The binder, an antibody Fv, covers a mostly helical surface on a gammaproteobacterial adenosylmethionine decarboxylase, reaching into the neighbouring loops and a nearby strand. The patch mixes long, positively charged side chains with alanines, histidines and a tyrosine.

The target: MMSKQKPSGVSSTDDYFLIKDGVEYSGAHLLIDLWGASRLDDRPYIEEVLKHCVTACHATLLHIHLHQFSESGGISGVAVLAESHISVHTWPERNYAAFDVFMCGAATPSNAPAVLNKAFRPSELKVKEVLRGYKEDG

The starting binder: VH: QVQLVQSGAEVKKPGASVKVSCKASGYTFTGYDMEWVRQAPRQGLEWMGEIGRGPGNARLNQKFKDRVTMTRDTSTSTVYMELSSLRSEDTAVYYCARLDLETDLDYWGQGTLVTVSS VL: DIVMTQTPLSLSVTPGQPASISCRSSQSLDFSEEYTFLYWYLHKPGQPPQLLIYEASNRASGVPDRFSGSGSGTDFTLKISRVEAEDVGVYYCMQGGKFPPTFGGGTKVEIK

Co-folded model of the target and the binder:
């Protein structure tokens, strides 16, 4: 199982690759499921929550685009960051949302789940961390 | 410099209503939800609900759902909590508190004593 | 609702000595291995409550390092390494993970 710890060092500021336990990787990718969640069809709210996630993770926001589906009210969208991205897709009719938080450099993606939990009040929150750009697979 | 200033103490009779105000300053009001917590004499703290940024964004403790209304006025940076059909057990200090999505309730108002006496 | 139980109900401490407050939840507060939505507040006489610890172990801004939080699952502890006169008040734990948020009954800390 890959570690959920913050990277212990940055290999270069130009490429933002990170070093953990002697192995280079490009960033941490959190796959986040929210079950039994609320406010999943409120586009202005979801936009503000994404901005709070960016701030909490010490990242730099470049652009947000959210599309709202007319039938379900569900949201699909992305916050584009200097450090990578946060994406979202909501199913208000199922009270379910999927987020992914991918960040490189000095950003701290592990801070995002707490923001999402408070914002959407899910009955269950699941997080899986995947290291990206990881080369030394044994 | 974040400040939450609440309206003054109230004395009410059973069956009446009370409306407590909470005026915010020192931060971007529309960037944060506001929550209400009360403390009855010799009791702990009890979460009552929260009011979000837009209409219909209140999320209430089911215990109070039929008796509590929360509203917000962005033009005055003020939130309101109204509790109806008051009972003697509603005697408490009522606090507003700002919800920070990272740290939870980070700044609290000074509290408003509501006394319900027959 | 998740019931939060604090012990002791009151604590009388000699200045400069450590204090420890326990908080137990009726259900686990862990939503994953890293994410625990447990908070500690101090309510000093005549002041609004103030946040001390968020997410079980993180000190809020301006909180001295003599305060530390720990624990996971259902059992949590707030420690004060050396109690000072300004630490007098009622300490509350709160869970913010499962709706609705709920508080413990409080622990009064006094100087003897």
């Amino acid at each position: 199982m890959m570690s959920k710890q913050k990277p212990s060092g940055v290999s270069s500021t130009d490429d933002y690759f990170l070093i953990k336990d002697g192995v280079e990787y490009s960033g941490a990718h959190l796959l986040i499921d929210l079950w039994g969640a609320s406010r999943l069809d409120d586009r202005p709210y979801i936009e503000e929550v994404l901005k709070h996630c960016v701030t909490a993770c010490h990242a730099t926001l470049l652009h947000i685009h959210l599309h709202q589906f007319s039938e379900s009210g569900g949201i699909s969208g992305v916050a584009v960051l200097a450090e990578s991205h946060i994406s979202v897709h909501t199913w208000p009719e199922r009270n379910y949302a999927a987020f992914d938080v991918f960040m490189c450099g000095a950003a701290t993606p592990s801070n995002a789940p707490a923001v999402l939990n408070k914002a959407f009040r899910p009955s269950e929150l699941k997080v899986k961390e995947v290291l990206r750009g990881y080369k030394e697979d044994g | 410099q974040v400040q939450l200033v609440q309206s003054g103490a109230e004395v009410k009779k059973p069956g009446a209503s009370v409306k407590v105000s909470c005026k915010a300053s020192g931060y971007t009001f529309t960037g944060y939800d506001m929550e209400w917590v009360r403390q009855a004499p010799r009791q702990g703290l009890e979460w009552m609900g929260e009011i979000g940024r837009g209409p219909g964004n209140a999320r209430l403790n089911q215990k109070f759902k039929d008796r509590v209304t929360m509203t917000r006025d962005t033009s005055t940076s003020t939130v309101y909590m109204e509790l109806s059909s008051l009972r003697s057990e509603d005697t408490a200090v009522y606090y507003c508190a700002r919800l920070d999505l990272e740290t939870d309730l980070d700044y609290w108002g000074q509290g408003t004593l509501v006394t319900v006496s027959s | 609702d998740i019931v939060m139980t604090q012990t002791p109900l009151s604590l009388s401490v000699t200045p400069g000595q450590p204090a420890s407050i326990s908080c137990r939840s009726s259900q686990s507060l862990d939503f994953s291995e890293e994410y625990t939505f447990l908070y500690w507040y101090l309510h000093k006489p005549g002041q609004p409550p103030q946040l001390l610890i968020y997410e079980a172990s993180n000190r809020a801004s301006g909180v001295p390092d003599r305060f530390s939080g720990s624990g996971s699952g259902t059992d949590f502890t707030l420690k004060i390494s050396r109690v000072e006169a300004e630490d007098v008040g009622v300490y509350y734990c709160m869970q913010g993970g499962k709706f609705p948020p709920t508080f413990g009954g409080g622990t009064k800390v006094e100087i003897k």

Every structure here, and every gain, loss or tie, is computed rather than measured. Numbering runs sequentially along each chain, not by an antibody scheme, and binder residues are marked heavy or light. Each mutant is built on and compared with the baseline, the best design so far.

## Light Pro101→Tyr

Light Pro101, in CDR-L3, only grazes target Arg121. With tyrosine there, predicted binding is about equal to the baseline's, so proline stays.

The tyrosine lies against target Arg121 and hydrogen-bonds to it, while light Tyr39 loses its packing against target Lys118. Gain and loss may cancel.

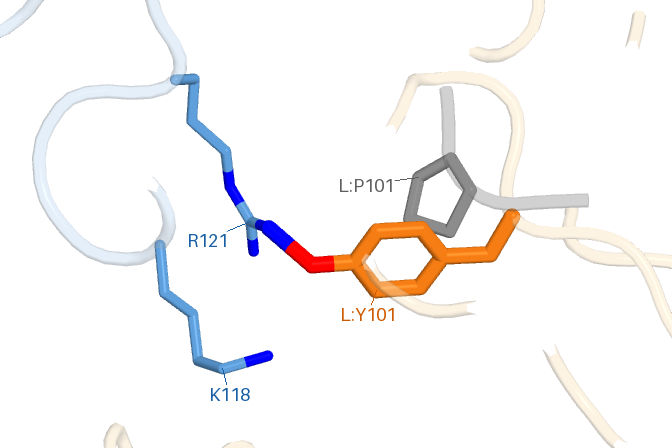
Light Pro101→Tyr, with the old side chain in gray, the new one in orange, and target Lys118 and Arg121 in blue. These views use one predicted model apiece and draw its polar contacts as dashes; only those that persist from model to model count as bonds in the text.

## Heavy Gly52→Phe

Heavy Gly52, in CDR-H2, hardly reaches target Arg39. Phenylalanine is predicted to be beneficial and joins the baseline.

The ring rests against target Arg39, probably covering surface that glycine leaves open. Light Tyr39 again loses its packing on target Lys118.

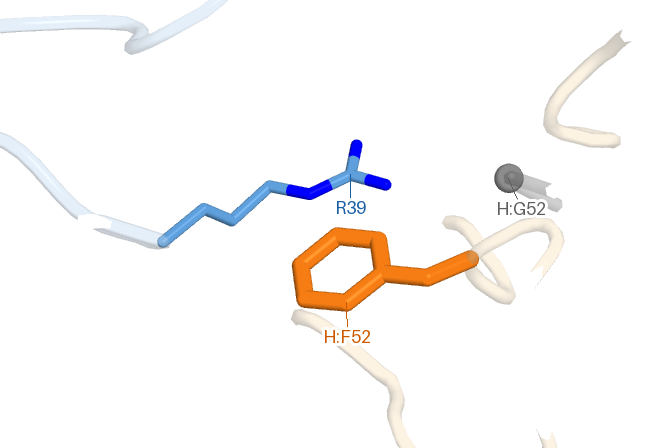
Heavy Gly52→Phe beside target Arg39.

## Light Gly97→Leu

Light Gly97, in CDR-L3, brushes target Asn117 and Pro122. As modelled, the leucine mutant binds about the same, and it is set aside.

Leucine still only skims target Asn117, so its bulk seems to find little use. Nearby CDR-L1 contacts reshuffle.

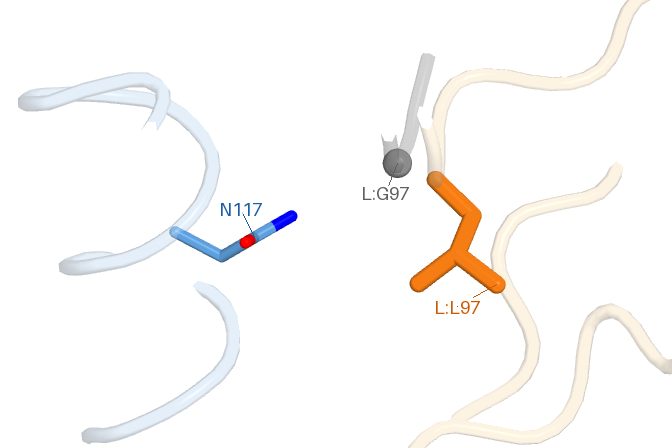
Light Gly97→Leu near target Asn117.

## Light Gly96→Tyr

Next door, light Gly96 makes marginal contact with target Asn117. Tyrosine diminishes predicted binding, so glycine remains.

The new residue makes a backbone hydrogen bond with target Asn117 and both packs against and hydrogen-bonds to Arg121. Target Lys118 gains a backbone hydrogen bond with heavy Glu102 but loses its salt bridge to heavy Asp104, a loss that may outweigh the additions.

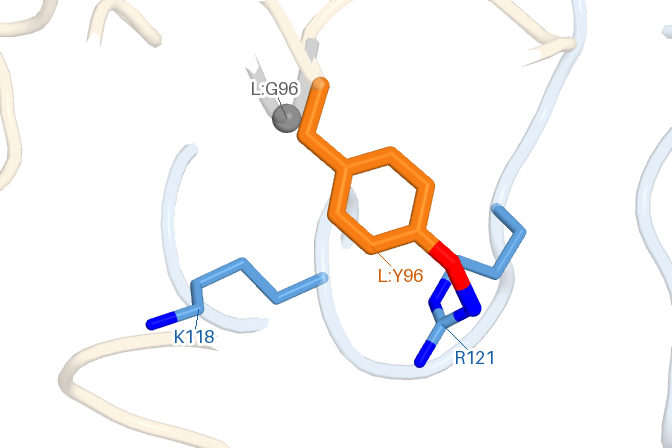
Light Gly96→Tyr with target Lys118 and Arg121.

## Light Phe31→Met

Light Phe31, in CDR-L1, leans on target Leu125. Methionine is a predicted improvement on the baseline and is carried forward.

It touches both Glu124 and Leu125 of the target, while heavy Glu102 picks up target Ala56. A flexible side chain may follow this surface better than a rigid ring.

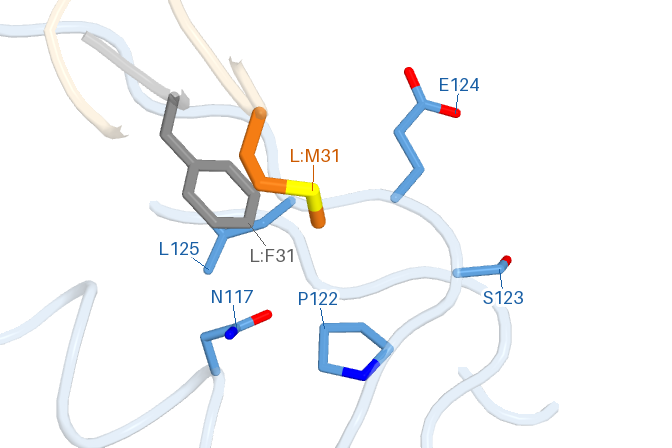
Light Phe31→Met with target Asn117 and the stretch from Pro122 to Leu125.

## Heavy Leu99→Phe + light Phe99→Ile

Heavy Leu99, in CDR-H3, sits against target Lys118, and light Phe99, in CDR-L3, against target Arg121. Together the replacements are expected to boost affinity, and both enter the baseline.

The pose shifts. Heavy Phe99 spans target Lys118 and Arg121, light Ile99 keeps the contact with that arginine, and heavy Asp104 gains a salt bridge to it, though heavy Glu102 and light Tyr35 shed some packing. Better enclosure of the two basic side chains may explain the gain, but neither replacement can be credited alone.

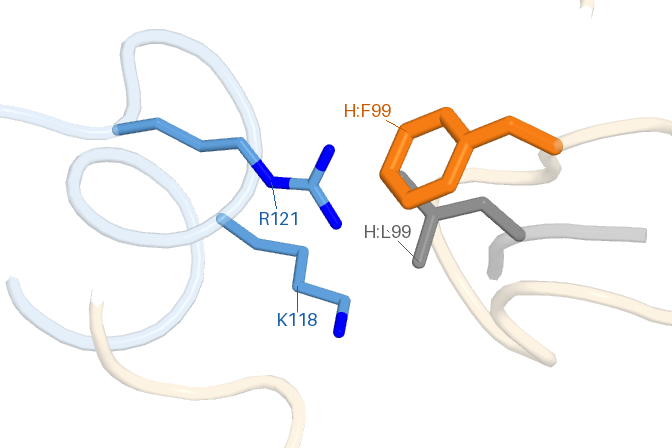
Heavy Leu99→Phe with target Lys118 and Arg121.

## Heavy Leu101→Glu

Heavy Leu101, in CDR-H3, nestles among target His52, Lys118 and Ala119. With glutamate, computed binding is far worse than the baseline's, and leucine stays.

Glutamate trades that packing for a hydrogen bond to target Tyr45, and heavy Arg53 loses its hold on target Tyr45 and Glu48. A carboxylate is costly to take out of water, and probably suits the leucine's niche poorly.

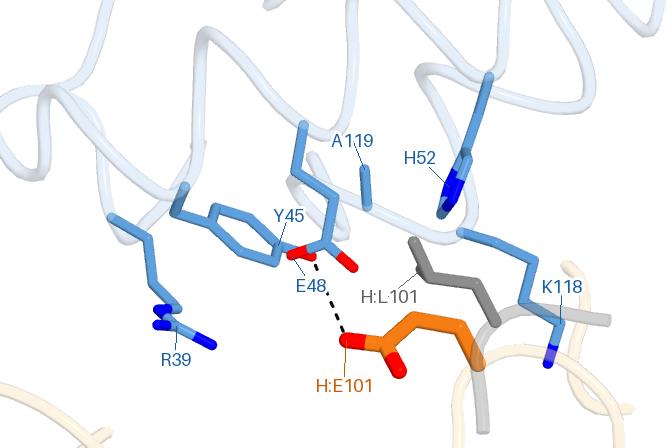
Heavy Leu101→Glu among target Arg39, Tyr45, Glu48, His52, Lys118 and Ala119.

## Heavy Phe52→Trp

Heavy Phe52 now covers target Ser38 and Arg39. Tryptophan is predicted to be neutral and is not kept.

The larger ring covers the same residues, suggesting that phenylalanine is already big enough. Heavy Arg59 loses a hydrogen bond to the backbone of target Phe120, and heavy Asp104 its salt bridge to target Arg121, without evident net cost.

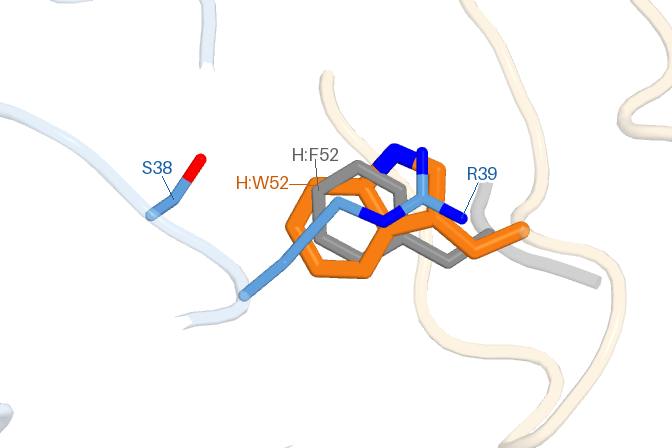
Heavy Phe52→Trp beside target Ser38 and Arg39.

## Heavy Phe52→Glu + heavy Arg53→Gln

While heavy Phe52 contacts target Ser38 and Arg39, heavy Arg53 packs against target Tyr45, pairs with Glu48 and sits near the like charge of Arg39. As modelled, the double mutant binds far worse, and it is dropped.

Heavy Glu52 touches target Arg39 without forming a salt bridge, and heavy Gln53 finds no lasting partner. The lost contacts likely outweigh any relief from repulsion, though the two replacements' shares cannot be separated.

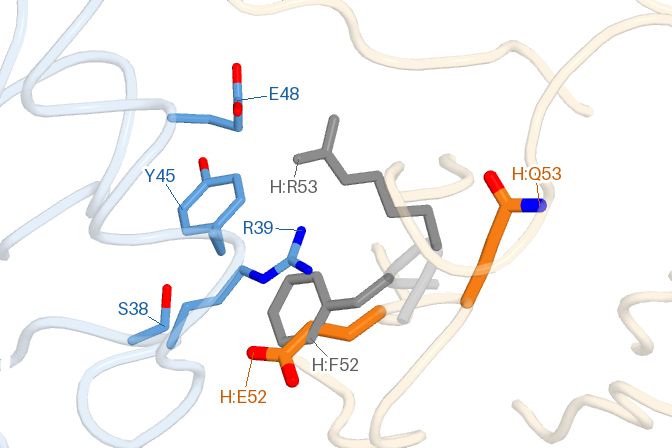
Heavy Phe52→Glu + heavy Arg53→Gln with target Ser38, Arg39, Tyr45 and Glu48.

## Heavy Leu101→Asp

Aspartate takes the place of the leucine lying against target His52, Lys118 and Ala119. Predicted binding is greatly diminished, and the baseline stands.

The short acid scarcely reaches target Tyr45 and Lys118, and heavy Arg53 again lets go of target Tyr45 and Glu48. A new salt bridge from light Glu55 to target Lys118 apparently cannot make up for these losses.

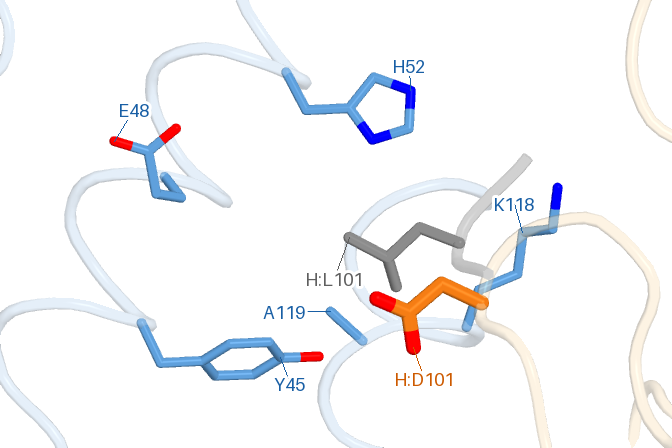
Heavy Leu101→Asp among target Tyr45, Glu48, His52, Lys118 and Ala119.

## Light Phe37→Thr + light Ile99→Gln

Light Phe37, in CDR-L1, rests on target Ala114 and Lys118, and light Ile99 on target Arg121. The prediction is essentially no change from the baseline, so neither replacement is adopted.

Light Thr37 has no steady contact, while light Gln99 still lies along target Arg121. Several contacts elsewhere also vanish, so the contacts do not explain the tie.

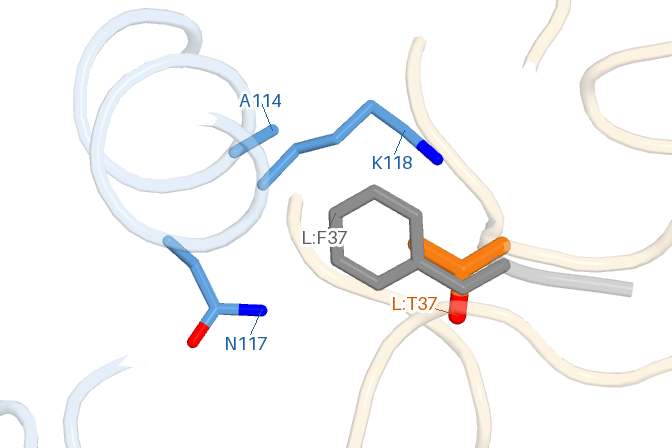
Light Phe37→Thr with target Ala114, Asn117 and Lys118.

## Heavy Leu101→Glu + light Met31→Asn

Heavy Leu101 contacts target His52, Lys118 and Ala119, and light Met31 now touches target Pro113, Ala114, Asn117 and Leu125. This pair is expected to reduce affinity sharply and is discarded.

The mutant cannot be placed reliably on the target, so its contacts are unknown. Glutamate alone already brings a large predicted loss, leaving asparagine's part unclear.

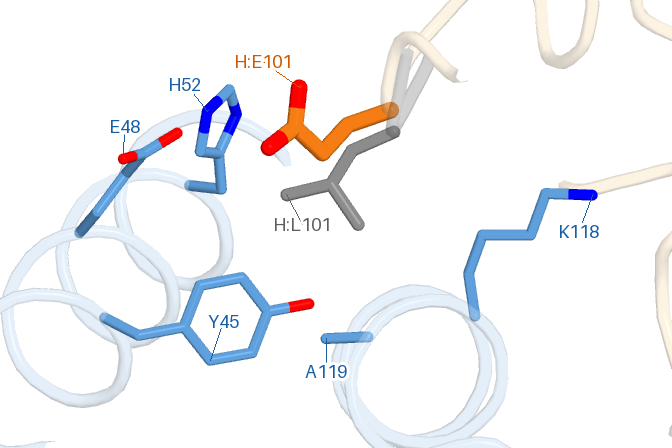
Heavy Leu101→Glu, with the mutant laid onto the baseline's pose, near target Tyr45, Glu48, His52, Lys118 and Ala119.

## Heavy Leu101→Lys

Lysine brings a positive charge to the leucine's place among target His52, Lys118 and Ala119. Computed binding is worse than the baseline's, so leucine is retained.

Lysine keeps only the contact with target His52. Its long hydrocarbon stem may partly mimic leucine, which would explain a milder loss than with either acid.

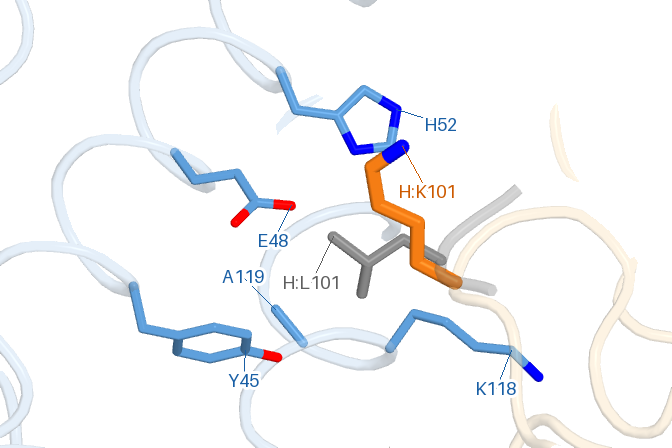
Heavy Leu101→Lys among target Tyr45, Glu48, His52, Lys118 and Ala119.

## Heavy Phe52→Leu

Leucine replaces the ring over target Ser38 and Arg39. It is predicted to be detrimental, and phenylalanine stays.

Leucine holds target Arg39 but not Ser38, and heavy Arg53 and Arg59 rearrange their polar contacts. Since phenylalanine and tryptophan reach both target residues, a broad aromatic face seems to suit this loop.

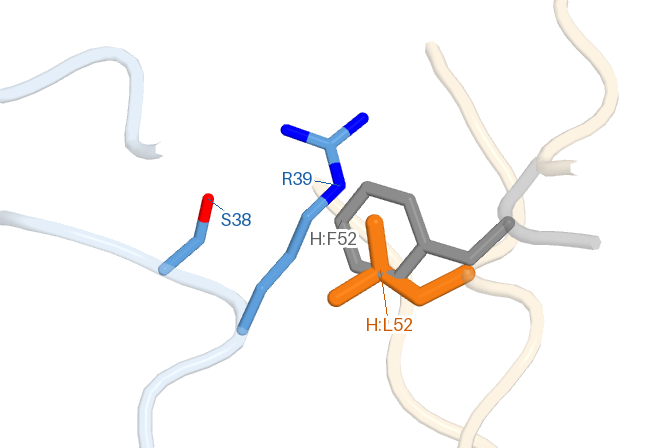
Heavy Phe52→Leu beside target Ser38 and Arg39.

## The design and its target

The best design carries heavy Gly52→Phe + heavy Leu99→Phe + light Phe31→Met + light Phe99→Ile. It is predicted to bind far better than the start, and its interface is modelled with confidence.

Its sequence: VH: QVQLVQSGAEVKKPGASVKVSCKASGYTFTGYDMEWVRQAPRQGLEWMGEIFRGPGNARLNQKFKDRVTMTRDTSTSTVYMELSSLRSEDTAVYYCARFDLETDLDYWGQGTLVTVSS VL: DIVMTQTPLSLSVTPGQPASISCRSSQSLDMSEEYTFLYWYLHKPGQPPQLLIYEASNRASGVPDRFSGSGSGTDFTLKISRVEAEDVGVYYCMQGGKIPPTFGGGTKVEIK

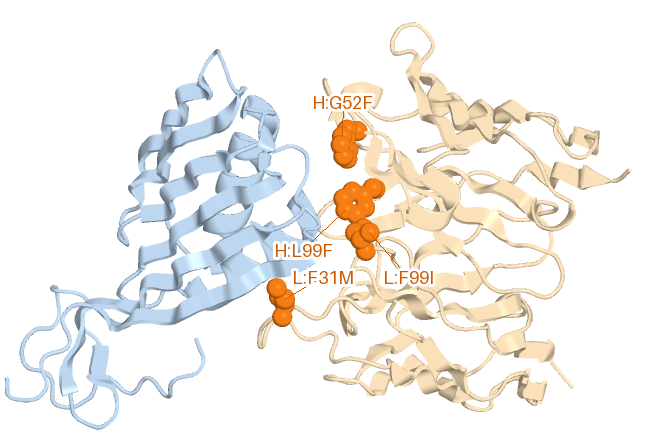
The final complex, with the target pale blue, the binder pale orange and the side chains that differ from the start as orange spheres.

The predictions favor a binder that meets the target's basic side chains with both acids and nonpolar packing. In the final model, heavy Asp33 pairs with target Arg39, heavy Glu35 and Glu50 with target Arg121, and heavy Asp104 with target Lys118 and Arg121, although no mutant tests these acids directly.

Around them, the predictions favor nonpolar leucine at heavy 101, an aromatic ring at heavy 52 with heavy Arg53 beside it, flexible methionine at light 31, and heavy Phe99 together with light Ile99. Extra bulk at light 97 or 101 brings no predicted gain. The things to avoid are tyrosine at light 96, giving up the ring at heavy 52, and a charge at heavy 101, especially a negative one.